Editing a minibinder against a GreA/GreB family transcription elongation factor

The target is a GreA/GreB family transcription elongation factor from Gillisia.

Target sequence: MKEELYKTCESYLEEKIARISHSILDLEAALTNESKSSAGDKYETSREMINIEIHKLSSQLQQFQKLQVTLEMAKRNASRDIVRMGSLVEATNATYFICIPIGEVSLGDKKVYVIGAASPIAQALIGKSVGDTFTFNAVSGAIVSIS

Starting binder: SENEEAMRRAQMFIAAFDIGGPDAEELLEEELEKVRKVRRKKGLSKKVKRMGREAERQLERLLRKARRRRRRQQ

Modelled complex:
Amino acid sequence: MKEELYKTCESYLEEKIARISHSILDLEAALTNESKSSAGDKYETSREMINIEIHKLSSQLQQFQKLQVTLEMAKRNASRDIVRMGSLVEATNATYFICIPIGEVSLGDKKVYVIGAASPIAQALIGKSVGDTFTFNAVSGAIVSIS
Amino acid sequence: SENEEAMRRAQMFIAAFDIGGPDAEELLEEELEKVRKVRRKKGLSKKVKRMGREAERQLERLLRKARRRRRRQQ
Repeated sequence: MKEELYKTCESYLEEKIARISHSILDLEAALTNESKSSAGDKYETSREMINIEIHKLSSQLQQFQKLQVTLEMAKRNASRDIVRMGSLVEATNATYFICIPIGEVSLGDKKVYVIGAASPIAQALIGKSVGDTFTFNAVSGAIVSIS
Repeated sequence: SENEEAMRRAQMFIAAFDIGGPDAEELLEEELEKVRKVRRKKGLSKKVKRMGREAERQLERLLRKARRRRRRQQ
């Protein structure tokens, strides 16, 4: 299961990076074409909005690239005794994989919550062992297995 | 019920959410719209109505926080 989850996480990050990179290229091309549009304030406002979006997307791109590093580090950190970064945690309420923040992932008929260590439920799980209980707001359960 | 399960999924989303993630605002906006769509339905139980109000309130708070974090990082 963990090998499939790592491959799913890698594909997720690669897809996000590819889509953001293509969007940046499209916006850069739009700046080139805007040099032929009508003059004045409307033209400058259009260029300003495009540049703002490029900066936003570039920041997101860097963050996804950092998550690729986080994912590789998680591969080396797992423990069967306590929950930590890289752990696959089966609980009574759900299954959690603590590495990067994706959300709900389906592997066949199984649902896994792929979550970053900073999320509230990951913080409630980290440091705990099989049989321990955890709670955040309306979400609670007990740890059945760690791998 | 289907609507109660949707509200439980919203609570799990909130519990699992990393405010520092690269898609934070987009994910929050999508989840907020899902919750709002359920809340607009007729015939919801008192339990589902309460769950929906709480989920929407929490998602709106997270969205404001995510927007403030993005601004500081620029």

All structures and outcomes here are computed predictions, and none has been tested by experiment.

The first mutant, I19P + G21H + K46R, is predicted to bind the target better than the starting binder and becomes the parent sequence. In the loop after the binder's first helix, G21 only grazes target Q63. H21 instead packs against target F64 and P101 and hydrogen bonds to target Y12 and the backbone of P101, using a ring that offers both a flat face and polar nitrogens. P19 brushes target A118, where I19 had no lasting contact, and may stiffen the loop. Position 46, in the third helix, has no stable contact either way, while binder Q58 gains a hydrogen bond to target N137. Histidine is the likeliest contributor, but the edits are not tested separately.

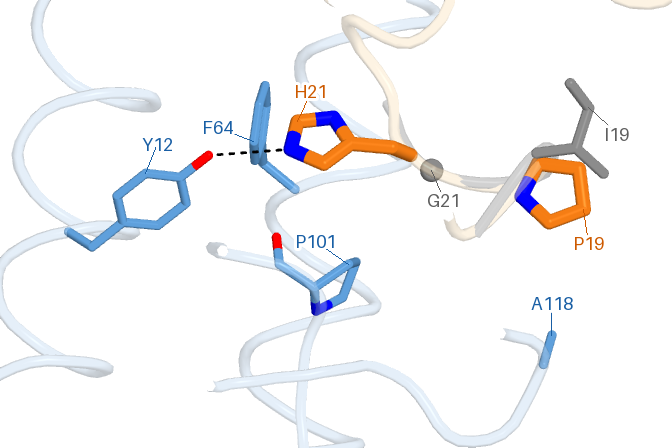
G21H and I19P beside target Y12, F64, P101 and A118, with old side chains in gray, new ones in orange and target residues in blue. These views use one predicted model apiece and draw its polar contacts as dashes; a bond that most other predictions lack is treated as absent in the text.

The predicted interface for P22I is far worse than that of the parent sequence. Binder P22, in the same loop, rests against target Q63, F64 and L67, and its backbone hydrogen bonds to target Q60. Isoleucine packs on Q60, Q63 and F64 but loses the hydrogen bond and L67. Its neighbors suffer too: binder H21 loses its bond to target Y12, and binder D23 comes off target F64. Both side chains are hydrophobic, so proline probably matters for the loop shape its ring imposes.

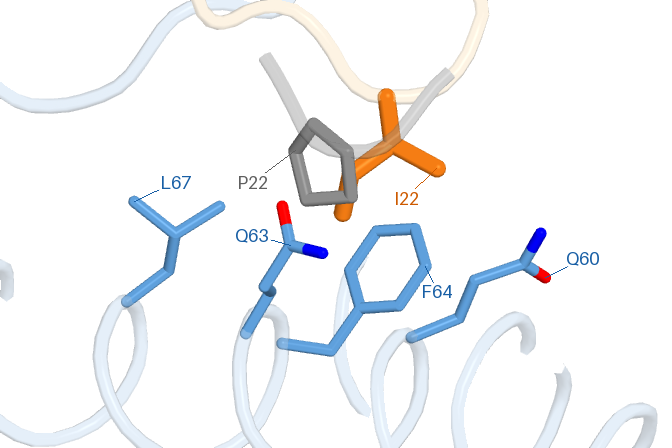
P22I beside target Q60, Q63, F64 and L67.

With D18H + P19I, predicted binding comes out far weaker than for the parent sequence. Binder D18 normally packs against target P101 and A118, with P19 just reaching A118. The mutant cannot be placed reliably on the target, so there are no new contacts to read. The starting binder accommodates I19, which casts more suspicion on the bulkier histidine at 18, though the pair changes together.

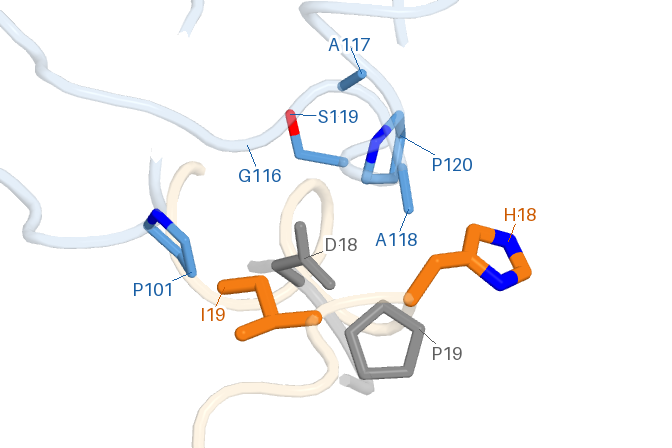
D18H and P19I laid onto the parent's pose, near target P101, A118 and S119.

A15V + F17M in the binder produces looser predicted binding than the parent sequence. A15, in the first helix, makes a backbone-to-backbone hydrogen bond with target I121 and packs on target F136 and V139. Valine keeps all this and adds packing on I121, while M17 skims target S119 and P120 just as F17 does. In the loop, binder D18 gains a hydrogen bond to the backbone of target A118, and P19 packs on that residue. However, binder H21 and Q58 lose their bonds to target Y12 and N137. The branched valine may nudge the binder out of position, gaining contact in one place at a cost in others.

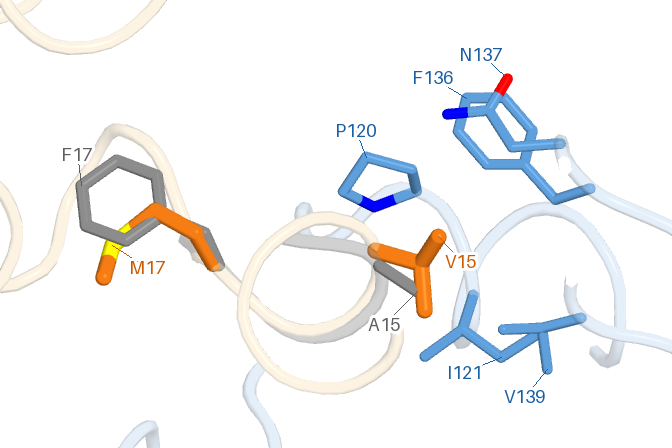
A15V and F17M near target P120, I121, F136 and V139.

Once M12I + A15F + P22K is in the sequence, predicted affinity is far lower, and no dependable binding mode emerges. In the parent sequence, the flexible M12 of the first helix lies against target Y96, Y113 and V139. Isoleucine is shorter and branched, phenylalanine may crowd the site of A15, and lysine removes the loop's P22 ring. Any of these could be responsible.

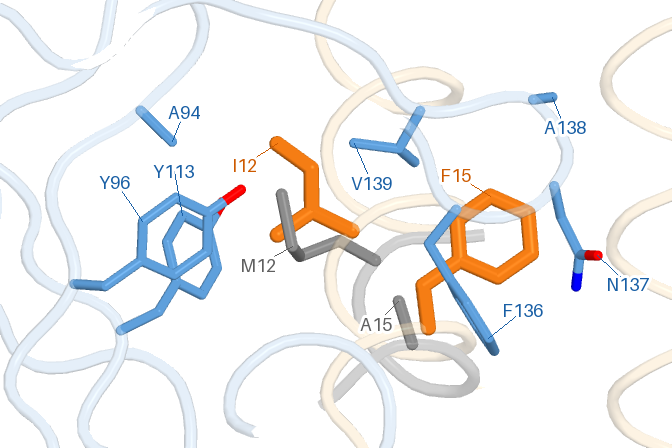
A15F and M12I near target Y96, Y113, F136 and V139.

The A15F + F17M + P22Y mutant is built from the same parent sequence and is predicted to be much the weaker binder. Its position on the target is uncertain. F17 has little contact to lose, so the likelier causes are a large ring where A15 approaches the backbone of target I121, and the loss of P22 against the target's helix.

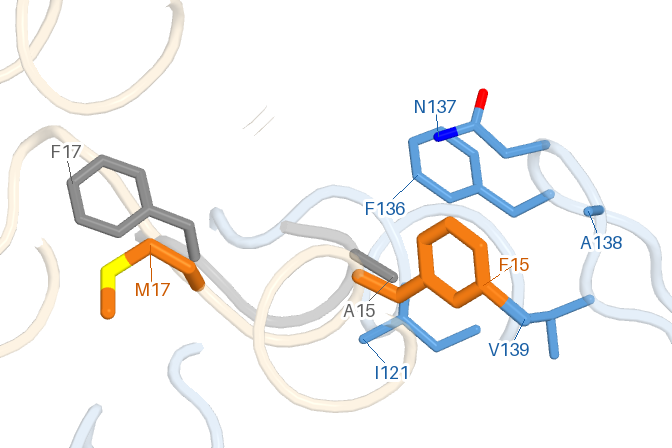
A15F and F17M near target I121, F136 and V139.

The A16R + D18A mutant is predicted to bind the target far worse and is dropped. Binder A16, in the first helix, lightly touches target I115, S119 and I121, a largely nonpolar setting that may suit a long, charged arginine poorly. Alanine at 18 also removes the carboxylate that lies by target P101 and A118. With no trustworthy model of the complex, these explanations cannot be separated.

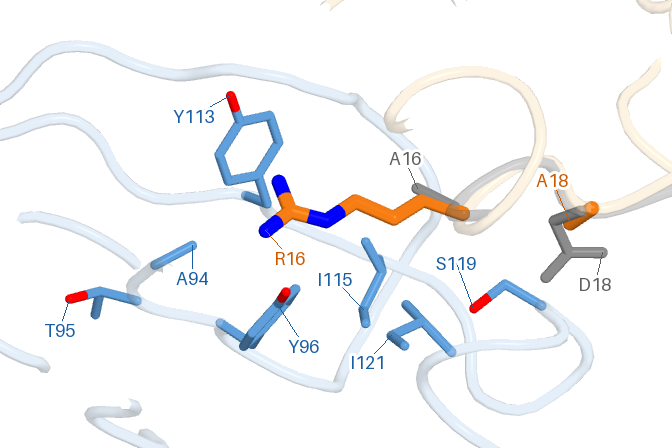
D18A and A16R laid onto the parent's pose, near target Y96, Y113, I115 and I121.

The predicted interface for R69K is about as good as that of the parent sequence, which stays in place. Neither residue at this position in the binder's third helix holds a contact with the target, and the positive charge is conserved, so little change is unsurprising.

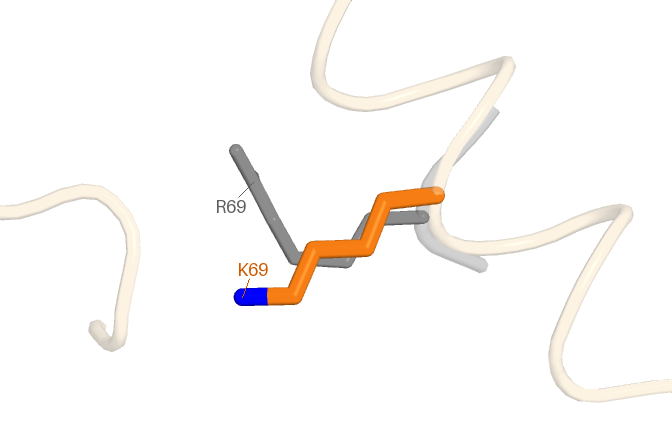
R69K, with no target residue near enough to be drawn.

With A15M + P22K, predicted binding comes out far weaker, and the binder has no well-defined placement. Methionine needs more room than A15 beside target F136 and V139. Lysine puts a flexible, charged chain where P22 meets the hydrophobic F64 and L67 of the target. Since replacing P22 alone is already very costly, this mutant says little about methionine at 15.

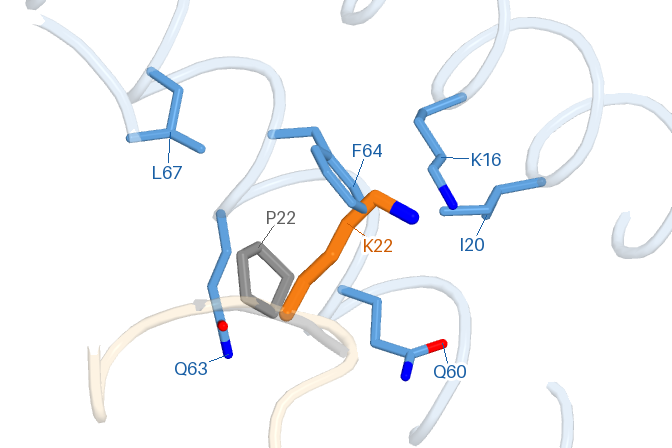
P22K laid onto the parent's pose, near target Q60, Q63, F64 and L67.

R9H in the binder produces tighter predicted binding, and this mutant becomes the parent sequence. In the starting binder, R9 of the first helix forms a salt bridge with target E104 but also sits near the like charge of target K111. In the parent it replaces, R9 has no persistent contact, and H9 merely brushes E104. A shorter, mostly neutral side chain might ease repulsion from K111, but the contacts do not really explain the gain.

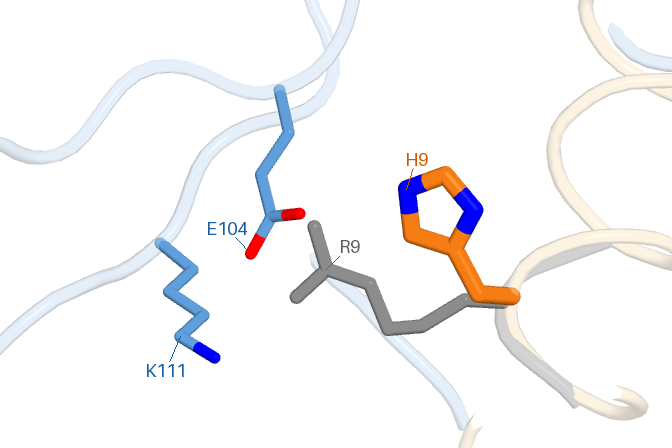
R9H near target E104 and K111.

Once I14Q + A16L + F17I is in the sequence, predicted affinity is lower. Leucine at 16 packs on the target's strand residues Y113 and I115, going beyond alanine's light touch, but binder M12 loses target Y96. Q14 keeps the glancing contacts of I14 with target P120 and F136 and adds one with N137, while I17 grazes target S119 and P120 as F17 does. The contacts give no clear cause for the decline, which may reflect the reduced hydrophobic bulk at 14 and 17.

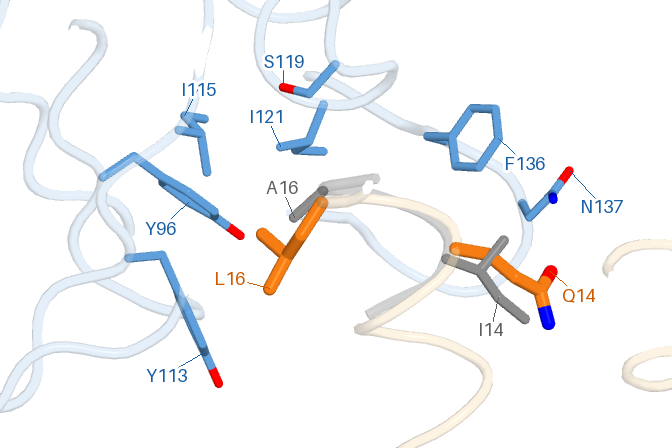
A16L and I14Q near target Y113, I115, F136 and N137.

The F17M + D18H + P22R mutant is predicted to be a far weaker binder than the parent sequence. It sits on the target in a different way, with M17 now against target Y12 and neither H18 nor R22 holding a contact. Losing the packing of both D18 and P22 probably unseats the loop, so the new methionine contact is no evidence of a useful edit.

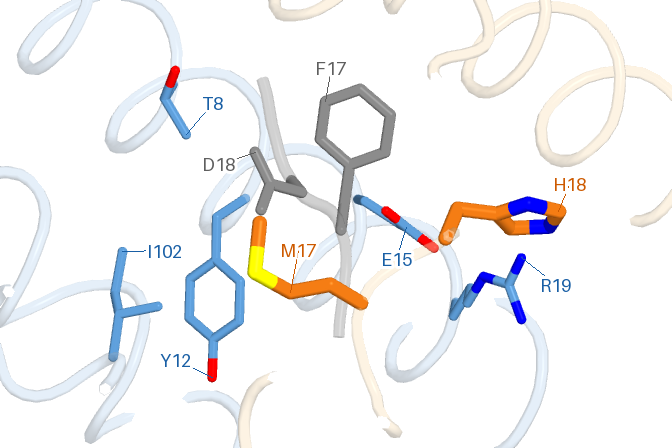
D18H and F17M, with the old binder laid onto the new pose, near target T8, Y12, E15 and I102.

The M12V + H21M + P22N mutant is predicted to bind the target far worse and is set aside. No convincing complex forms in the model. Valine has less reach than M12 toward target Y96 and Y113, methionine cannot reproduce the hydrogen bonds of H21, and asparagine lacks the ring of P22. With three contact sites altered, the blame cannot be assigned.

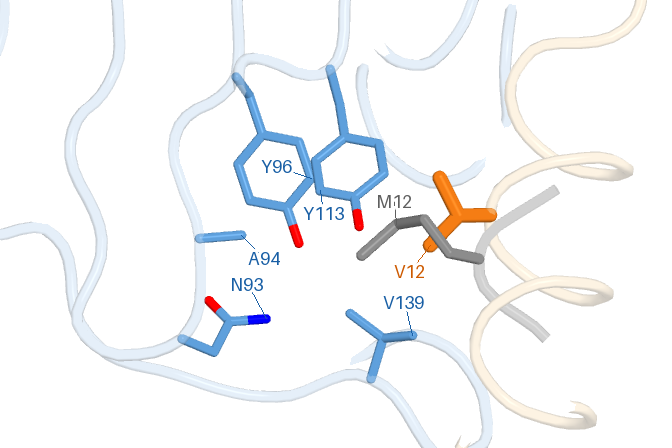
M12V near target Y96, Y113 and V139.

The predicted interface for A16S is roughly equal to that of the parent sequence, so the edit is not kept. Serine makes the same faint contacts as alanine with target I115, S119 and I121. Both residues seem too small to make much use of this surface, and the hydroxyl finds no hydrogen bond to the target.

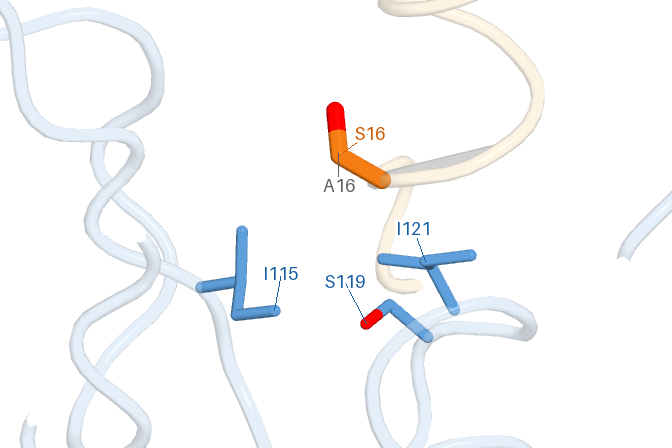
A16S beside target I115, S119 and I121.

With A16I + D23E, predicted binding comes out stronger, and the mutant becomes the parent sequence. Binder I16 packs on target G103, Y113 and I115, a surface that alanine hardly reaches. In the loop, E23 keeps the salt bridge that D23 makes with target K16, and its longer chain also packs on K16 and target F64. Binder E26, in the second helix, recovers a salt bridge with target K56 and a hydrogen bond to target Q60, both present in the starting binder. Binder M12 loses target Y96, as it does alongside L16. Either edit could drive the gain, and the earlier leucine mutant warns that filling position 16 does not guarantee one.

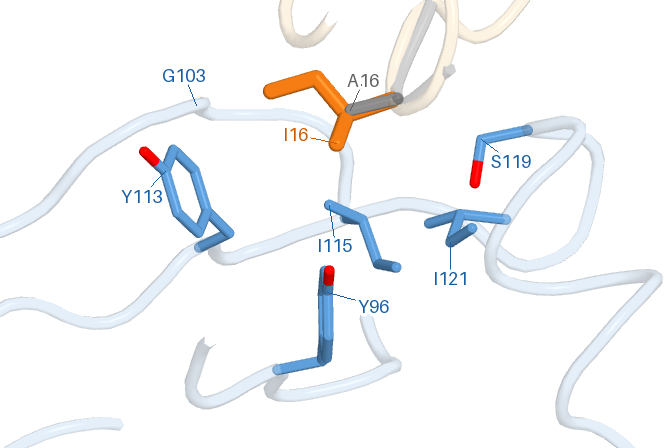
A16I near target G103, Y113 and I115.

M12I + I16M + P22K in the binder produces far looser predicted binding than the parent sequence, with no credible placement on the target. The first two edits exchange the side chains that share target Y113, preserving hydrophobicity while changing shape. Their effect is obscured, because the loss of P22 could account for the result by itself.

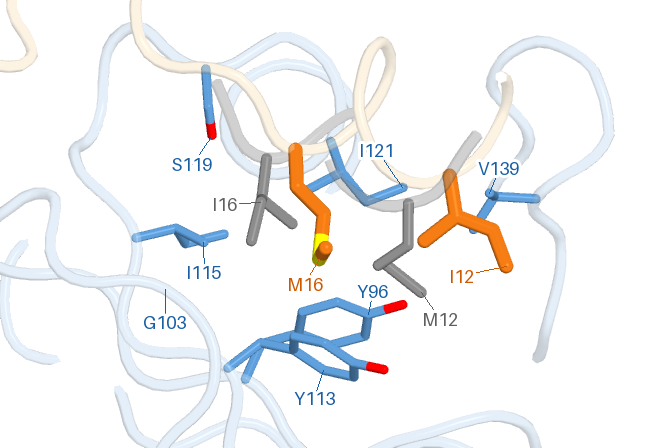
I16M and M12I near target Y113, I115 and V139.

Once Q73L is in the sequence, predicted affinity is essentially unchanged, and the parent sequence is retained. Q73, at the end of the binder's third helix, just reaches target S59 and Q63, whereas leucine has no lasting contact. That fleeting polar encounter apparently contributes little.

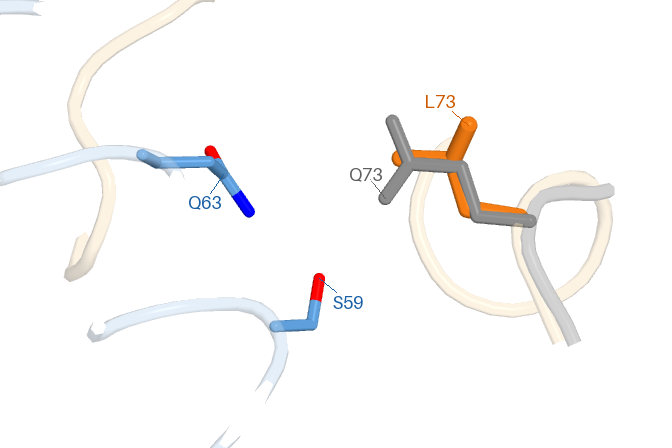
Q73L near target S59 and Q63.

The A15P + H21E + P22S mutant is expected to be much the weaker binder beside its parent sequence. Its docking is unresolved, so only chemistry can suggest why. Proline at 15 has no backbone NH and may distort the helix where it bonds to target I121. Glutamate replaces the H21 ring with a negative charge near the backbone of target P101, and serine frees the loop that P22 constrains.

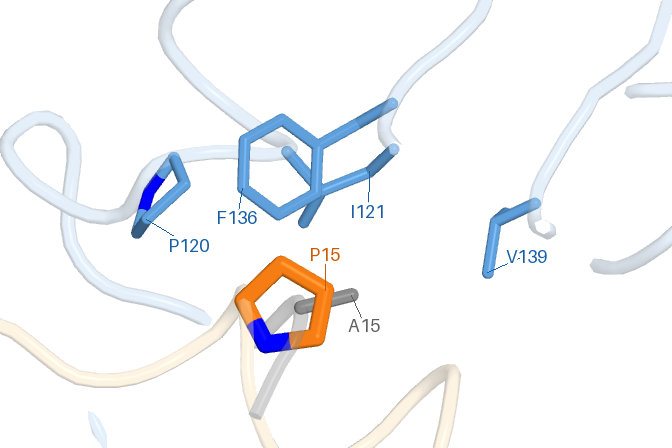
A15P near target P120, I121, F136 and V139.

The Q11F + H21F mutant is predicted to bind the target worse and is dropped. Position 11, in the first helix, stays marginal, grazing target A138 and V139 before, and N137 as well afterward. F21 packs on target P101 and I102 but cannot make histidine's hydrogen bonds to target Y12 and the P101 backbone. Binder P22 also loses its bond to target Q60, I16 comes off target G103, and E23 stops packing on target K16. This suggests that the polar atoms of H21 help position the loop, although Q11F may share the responsibility.

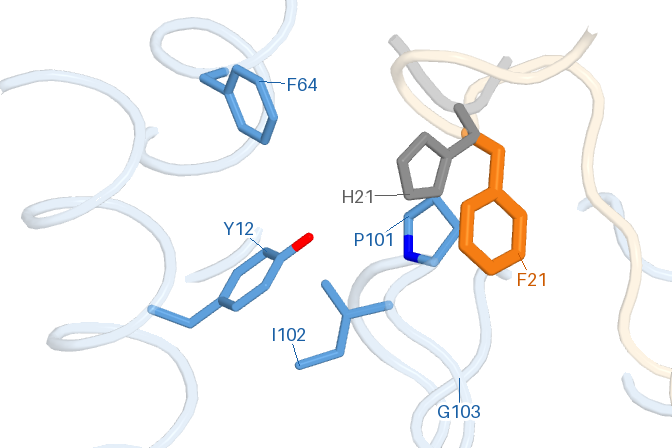
H21F beside target Y12, F64, P101 and I102.

The best design overall carries R9H + A16I + I19P + G21H + D23E + K46R. It is predicted to bind far better than the starting binder, with a confidently modelled interface.

Final binder: SENEEAMRHAQMFIAIFDPGHPEAEELLEEELEKVRKVRRKKGLSRKVKRMGREAERQLERLLRKARRRRRRQQ

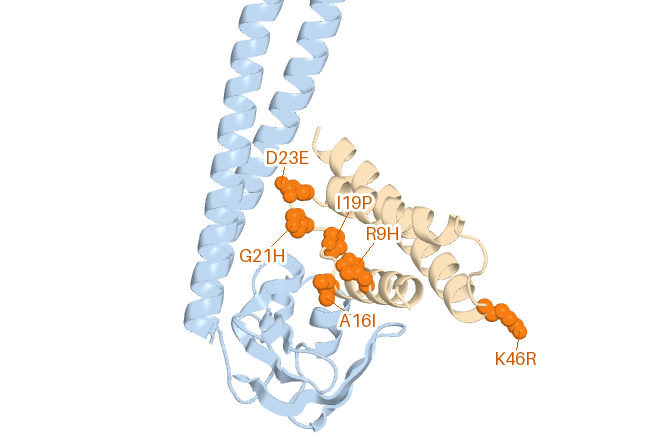
The whole final complex, with the target in pale blue, the binder in pale orange and side chains that differ from the start as orange spheres.

Against this target, the predictions favor a binder whose first helix presents nonpolar side chains to the target's strands. M12 covers target Y113 and V139, and I16 covers target G103, Y113 and I115. Between them, a small A15 fits against target F136 and V139 and bonds to the backbone of I121. Every mutant with a larger residue at 15 fares worse, though each carries other edits. Histidine is favored over arginine at binder position 9, for reasons that remain uncertain.

In the binder's loop, the clearest preference is for P22 against target Q60, Q63, F64 and L67, since every mutant replacing it is predicted to be far worse. The predictions also favor a compact D18 by target P101, G116 and A118, P19 on A118, and a hydrogen-bonding ring at 21 for target Y12 and P101. Acidic E23 and E26 meet target K16 and K56, and binder Q58 bonds to target N137. The edits tried at 69 and 73 make little difference. The changes to avoid are removing P22 and, on less direct evidence, crowding position 15, replacing D18 or trading the hydrogen bonds of H21 for hydrophobic bulk.